Target, subunit IIA of a PTS lactose/cellobiose transporter from Lentilactobacillus: MKDAELNQISMTMLSQAGKAKKNIQEALVVMEQSEADADRVAEYLGNAHEALVEAHKAQNRAIKHSDTLTYSLLFTHAQDTLMNTEEGLFLVQHFIKIINNKLK

Starting binder, an antibody Fv: VH: EVQLVESGGGLVKPGGSLKLSCAASGFTFSSYYMSWVRQTPEKRLEWVAMIKDNGDATYYPDSVKGRFTISRDNAKNTLYLQMSSLRSEDTAMYYCARSLGPYSFEYWGQGTLVTVSA VL: DIQMTQSPASQSASLGESVTITCLASQTIISYLAWYQQKPGKSPQLLIYAAKRLDDGVPSRFSGSGSGTKFSFKISSLQAEDFVSYYCQQSMLGEITFGGGTKLEIK

Here is the predicted structure of the unmutated complex.
């Protein structure tokens, strides 16, 4: 895989992870309100989910030829960012479930 | 090309144990969440286990929690499922799957049959 | 657990027709839904993720829609190879459950 293509894939992954992170933040801002709009929260979390799936698709383009893939600090950073953002979404979803079921 | 080849299935009595293996090739195994999904004789699909790309988190449904253990050896490109305290309802075709993050299963192996019968 | 109720369990149709399969979730799953095709004797194959996104190489006659609790999967202009089984799958909160499946049969 050419370095320029790997860099473009890495930037796509980072852009999508960034979009997901922003949408998670917006969902949390809505939830901080005393009369949180559940539909707005769901919309923001859906946007985050879609962005993370697109980031995984971009990652797949890079790693399907893994035995010829050269080391890239940018790609490594993109993979770490994607995984960290994913863990963030997972935790937020669990906290929402806990709040709805146990801390009303 | 992505290949996932399961092995280790067979006939076992209730209460018994089996360890399934899945040999992966054609992709960077260590970069993917991996899963086991089974299909019962009634053709119902059931997710059984998921493991994070580096192996530091595992996930199970309540139906197998405490009885099944998923693990991976990234150096050998191999996924495992240790099954214990097997029951007749665990009879199924067991598929190894490459996950698309924690969300879906984009590639599946051909499966290995586990039959639990007295 | 989030239960997925998939309907119909079986459906007959003719070549060139369109069919719609529905999945209902017992609680909101936002858009955390995938659709799979399974040919006889083969493992399932991913068709759609995130409720509406086609996986690479999937023909455009397949589509998905819906959000929240109700999701639809449509095949337009049915081809002979489409008369197989289909499953929905949700992935909210690290819990993964499948619908009961729909077998599509040629009239």

The site is a largely helical surface that mixes nonpolar patches with charged and polar side chains. The heavy chain (HC) starts near Asn60, Ile63 and Met83, the light chain (LC) near Leu45, Glu54 and Gln93, and both reach His49, Val53 and Lys57. Binder residues carry HC or LC and are numbered sequentially along each chain; unprefixed residues are the target's.

All structures and binding effects here are computed predictions, not experimental findings. Each mutant is compared with the template, the best design up to that point.

Rate HC T28I + N54D + S104Y + LC E95L as positive, negative or null for affinity.

Result: Strongly positive, by prediction; this becomes the template. HC Ser104 had no steady partner, whereas tyrosine hydrogen-bonds to His49 and rests against it and Val53, plausibly filling unused space. HC Ile28 reaches Ser66 and Leu69, HC Asp54 makes no lasting contact, and LC Leu95 gives up a salt bridge to Lys97. No edit can be credited alone.

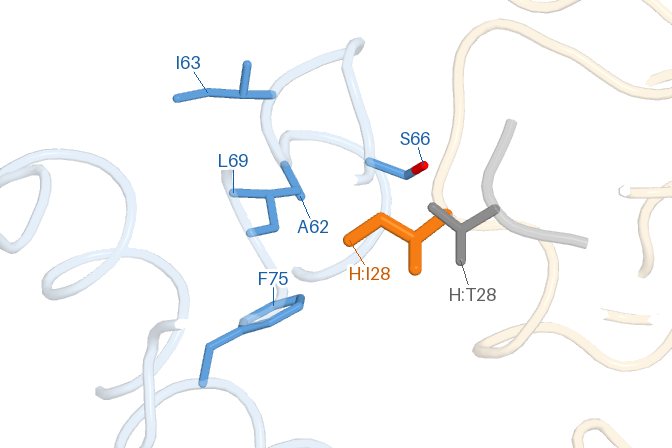
HC T28I near Ile63, Ser66 and Leu69, with the old side chain gray, the new one orange and target residues blue. Each close-up shows one of several predicted models, with close polar atoms joined by dashes; the text follows the consensus of the predictions, so the two can differ.

If we swap in HC F27Y + LC Y49F, does the binder hold the target differently?

Result: Yes, its predicted hold weakens. LC Phe49 still covers Val53 and Lys57 but lacks the hydroxyl that bonded to Glu54, a likely cost. HC position 27 stays peripheral, and HC Ser31 loses its bond to Gln79.

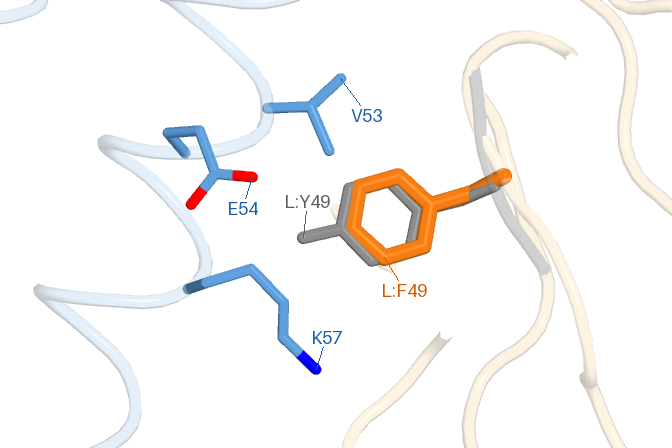
LC Y49F beside Val53, Glu54 and Lys57.

Would you expect HC I28T + LC R53N + D55Q + L93N to help engagement?

Result: No, it should hinder it greatly. Neutral amides remove the salt bridges from LC Arg53 to Glu50 and Glu54 and from LC Asp55 to Lys57, though LC Gln55 keeps a hydrogen bond. Polar LC Asn93 only grazes Gln93, His94 and Lys97, where leucine sat snugly. HC Thr28 shifts to Ile63.

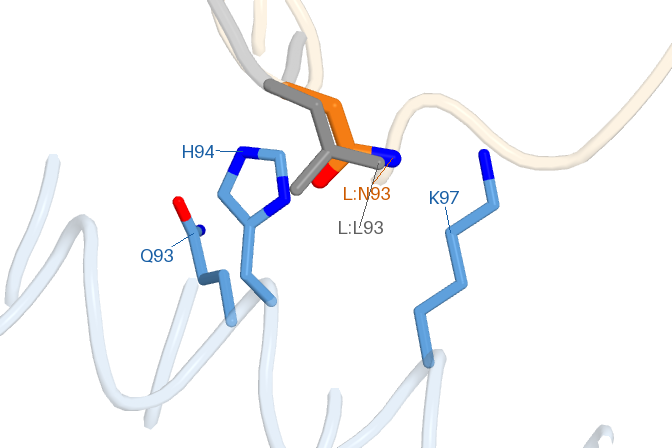
LC L93N beside Gln93, His94 and Lys97.

Rate HC S31I + Y103T + LC Y32P + D56N for affinity.

Result: Strongly negative, most likely. The mutant cannot be placed reliably, so only the old contacts offer clues. Both tyrosines lay against His49, with HC Tyr103 bonding to Glu86 and LC Tyr32 to Gln93; their short replacements probably cannot span those gaps. The groups that bound Gln79 and Lys57 change too.

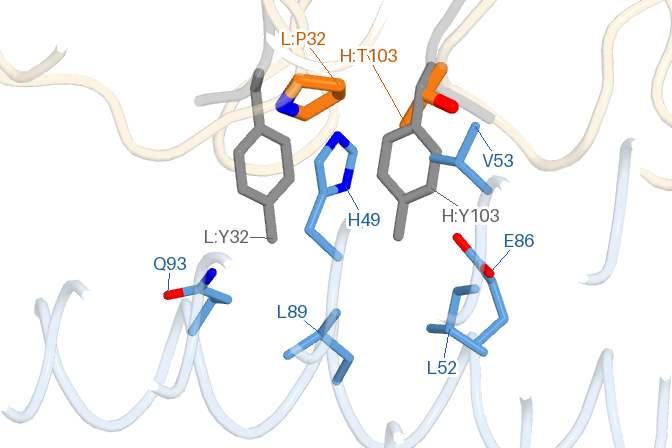
HC Y103T and LC Y32P, overlaid on the template's pose near His49, Glu86 and Gln93.

With HC I28L + Y33V + LC I30F + Y49F, does the hold change?

Result: Yes, it is modelled as much weaker. HC Val33 falls short of Met83, which tyrosine touched, and the bonds to Glu54 and Gln79 vanish again. Added nonpolar contact, from HC Leu28 to Ile63 and LC Phe30 to Ala42, apparently cannot compensate.

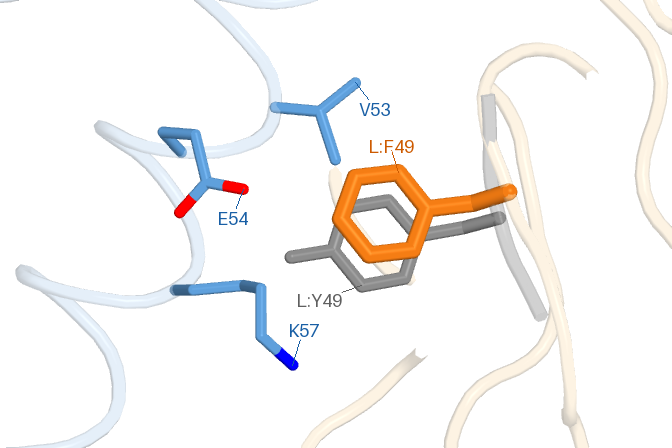
LC Y49F with Val53, Glu54 and Lys57.

Should HC Y32K + L100H + LC I30L + D56E help the binder engage?

Result: No, a large loss is predicted, with no dependable binding pose. HC Leu100 nestled among Val53, His56 and Lys57, where polar histidine may fit poorly, and HC Tyr32 bonded to Asn60 and the Gln59 backbone. The LC edits, opposite Leu45 and Lys57, are chemically milder.

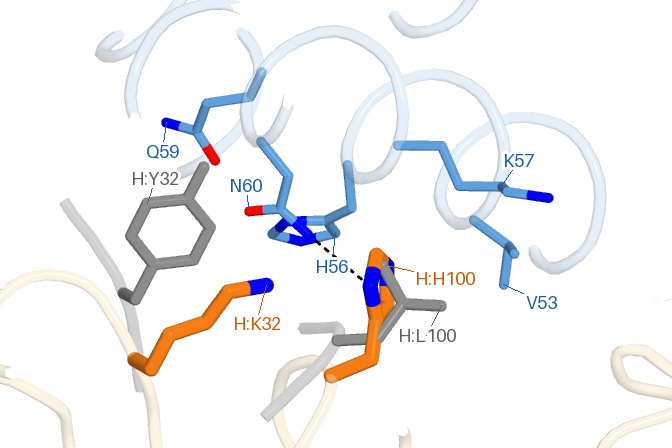
HC L100H and Y32K near Val53, His56, Lys57, Gln59 and Asn60.

Is HC L100S + Y103H positive, negative or null for affinity?

Result: Strongly negative in the model, which again finds no trustworthy pose. Both original side chains covered Val53, and smaller, more polar replacements probably leave this central patch poorly buried.

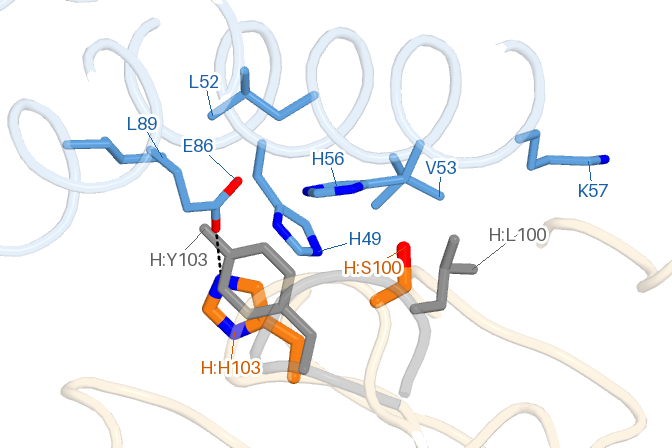
HC Y103H and L100S around His49, Val53, Lys57 and Glu86.

If we swap in HC F27P + K52S + LC Y32R + Y49H, is the hold any different?

Result: Yes, the predicted hold is far poorer, and the pose uncertain. The two LC tyrosines supplied ring contacts and bonds to Gln93 and Glu54, which arginine and histidine may not reproduce. The HC residues had little target contact, though proline could distort its loop.

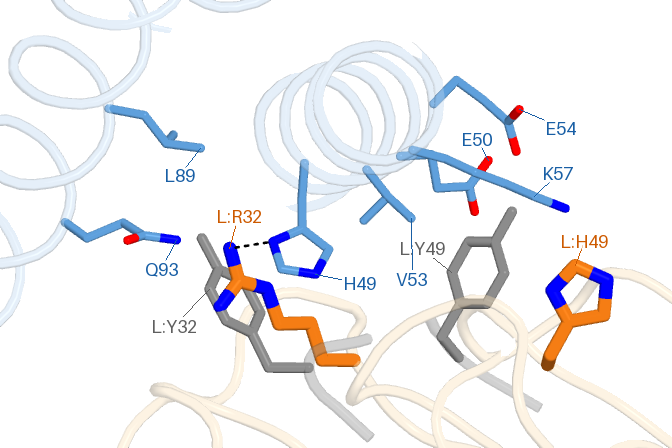
LC Y32R and Y49H near His49, Val53, Glu54 and Gln93.

Would you expect LC R53K + M92L to aid engagement?

Result: Yes, it should help, and it becomes the template. LC Lys53 keeps the Glu54 salt bridge but not the one to Glu50. LC Leu92 settles against Gln93, which methionine only brushed, and this closer fit may explain the gain.

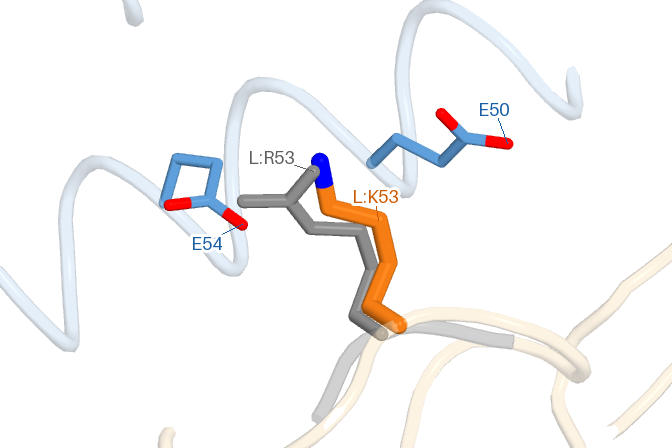
LC R53K facing Glu50 and Glu54.

Rate HC Y104A + LC K52N + K53N + L93G for affinity.

Result: Strongly negative, most likely, with no reliable placement. The edits remove the ring on His49 and Val53, the lysines paired with Glu50 and Glu54, and the leucine against Gln93, His94 and Lys97. Any of these could matter.

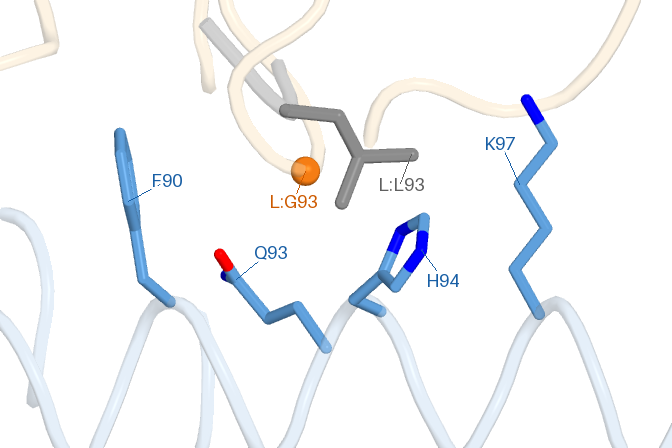
LC L93G near Phe90, Gln93, His94 and Lys97.

Does swapping in LC G94R change the binder's hold?

Result: Yes, it is predicted to hold better, and becomes the template. Glycine hardly reached Phe90. Arginine lies along that ring, forms a salt bridge with Glu87 and bonds to the Glu86 backbone, suiting a spot both aromatic and acidic. HC Tyr33 also gains a bond to Glu87. As the only edit, this one earns the credit.

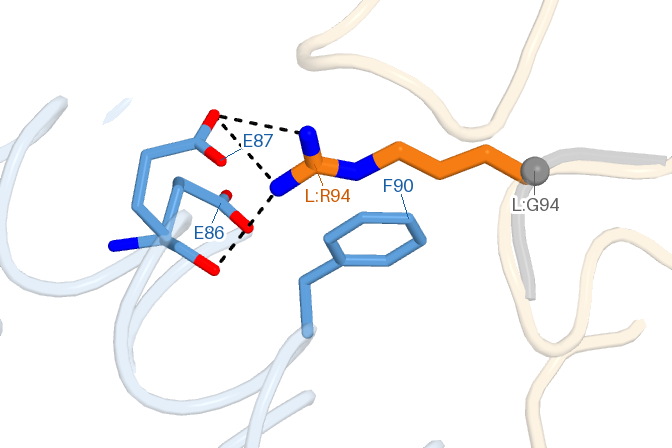
LC G94R beside Glu86, Glu87 and Phe90.

Would you expect HC D56S to help engagement?

Result: No, predicted engagement is about the same, and the template stays. Neither side chain has a steady target partner, which probably explains the indifference.

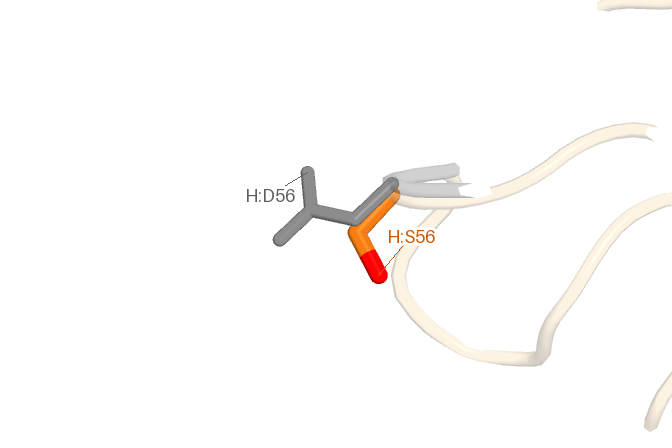
HC D56S, with no target residue close enough to draw.

Rate HC I28T + D53Q + S99L + LC S31T for affinity.

Result: Positive, by prediction; this is the new template. HC Thr28 trades Ser66 for Ile63, which HC Tyr32 now also touches. HC Gln53 keeps aspartate's contact with Met83, without a charge beside that nonpolar side chain. HC Leu99 and LC Thr31 add no firm contact, and the cause of the gain remains unclear.

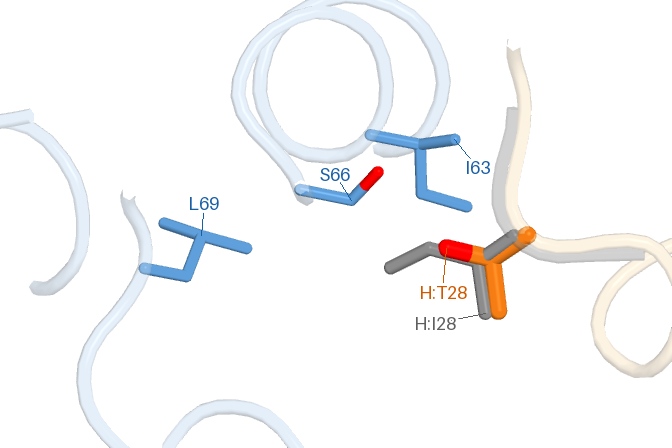
HC I28T near Ile63, Ser66 and Leu69.

With HC Y33S + LC I30E swapped in, does the hold differ?

Result: Yes, it is expected to weaken. HC Ser33 loses the bond to Glu87, although HC Lys52 now pairs with that residue. LC Glu30 gains a bond to Gln93 but sets a charge against Leu45, probably a poor match. The salt bridge from LC Lys53 to Glu54 also goes.

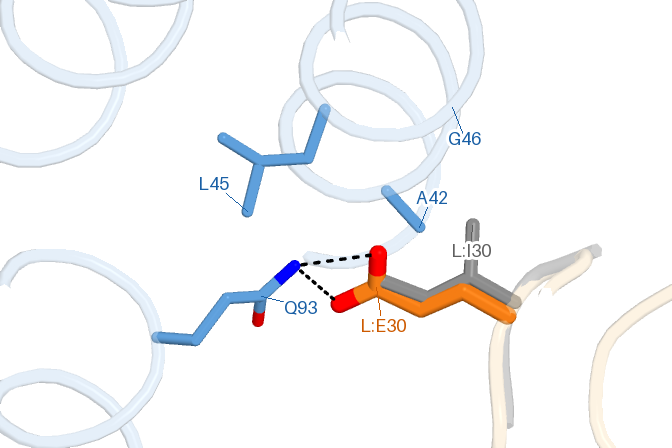
LC I30E near Ala42, Leu45 and Gln93.

Should HC Y103E + Y104F + LC Y32H + L93Y improve engagement?

Result: No, modelled engagement is roughly unchanged, so the template stays. HC Glu103 loses Val53 and sits near like-charged Glu86, while HC Phe104 keeps touching His49 without bonding to it. However, HC Glu103, LC His32 and LC Thr31 all gain bonds to His49, and LC Tyr93 reaches Lys97. Gains and losses may cancel.

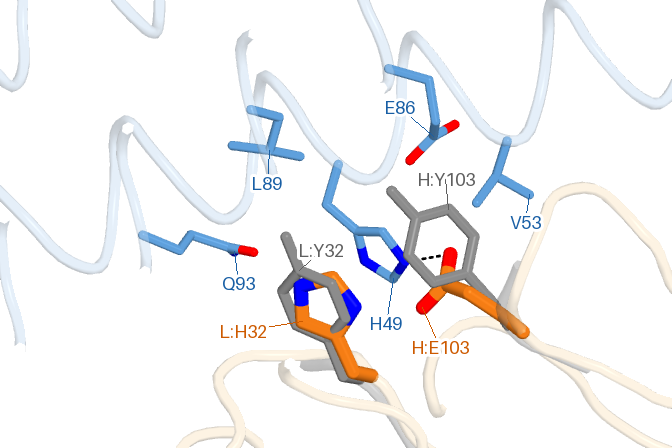
HC Y103E and LC Y32H around His49, Glu86 and Gln93.

Rate HC F27L + Y32F + LC Y32L + L93Y for affinity.

Result: Negative, most likely. HC Phe32 and LC Leu32 still touch Ile63 and His49 respectively, but cannot bond to Asn60 and Gln93. Those losses seem the likeliest cause, since HC Leu27 stays marginal and LC Tyr93 again adds Lys97.

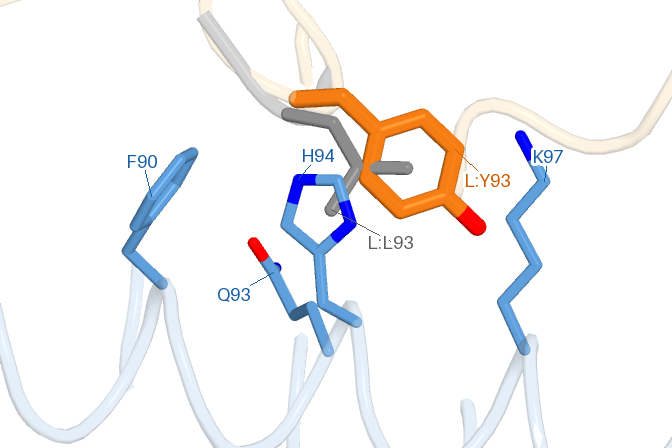
LC L93Y near Gln93, His94 and Lys97.

If we swap in HC Y59S + R98M, does the binder hold on differently?

Result: Yes, its predicted hold loosens. The original residues only skimmed Phe90 and Asn60, respectively, and those contacts disappear. HC Tyr33 also loses its bond to Glu87, so the effect may be indirect.

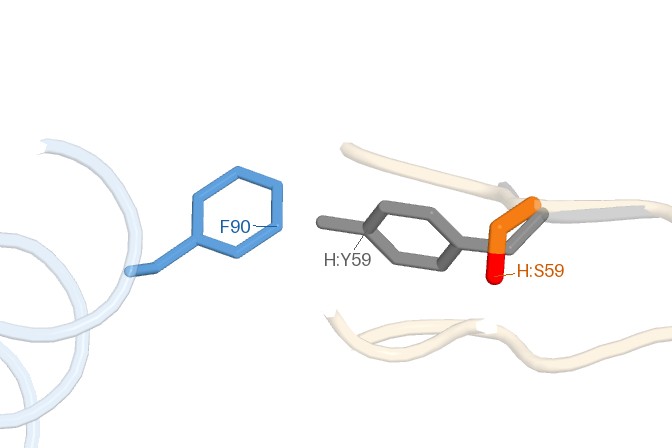
HC Y59S near Phe90.

The best design, predicted to bind far better than the start, carries HC D53Q + N54D + S99L + S104Y and LC S31T + R53K + M92L + G94R + E95L: VH: EVQLVESGGGLVKPGGSLKLSCAASGFTFSSYYMSWVRQTPEKRLEWVAMIKQDGDATYYPDSVKGRFTISRDNAKNTLYLQMSSLRSEDTAMYYCARLLGPYYFEYWGQGTLVTVSA VL: DIQMTQSPASQSASLGESVTITCLASQTIITYLAWYQQKPGKSPQLLIYAAKKLDDGVPSRFSGSGSGTKFSFKISSLQAEDFVSYYCQQSLLRLITFGGGTKLEIK

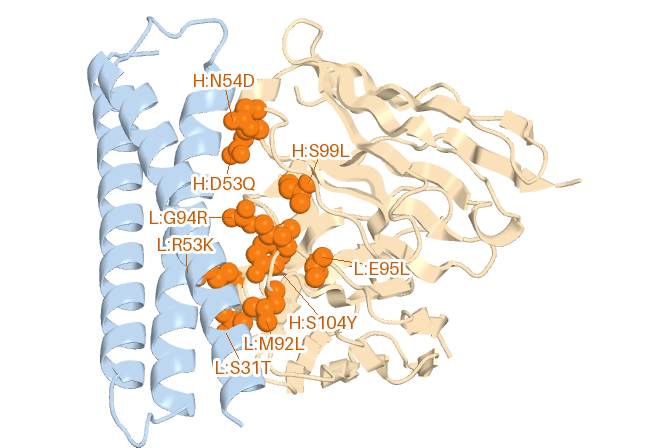
The final complex, with the target pale blue, the binder pale orange and side chains that differ from the start as orange spheres.

The predictions favor covering His49 and Val53 with substantial side chains: leucine at HC 100 and tyrosines at HC 103 and 104, though other residues can be tolerated when His49 gains compensating bonds. Around this center, they favor rings that also hydrogen-bond: HC 32 to Asn60, HC 33 to Glu87, LC 32 to Gln93 and LC 49 to Glu54.

They also favor complementary charges, with a basic residue at LC 53 for Glu54, aspartates at LC 55 and 56 for Lys57, and, best supported, arginine at LC 94 for Glu87 and Phe90. Leucine or tyrosine suits LC 93, and a nonpolar side chain appears to suit LC 30 against Leu45. Avoid stripping polar groups from those bonding rings, shrinking the central side chains or neutralizing salt bridges, bearing in mind that these warnings come from mutants with several edits each.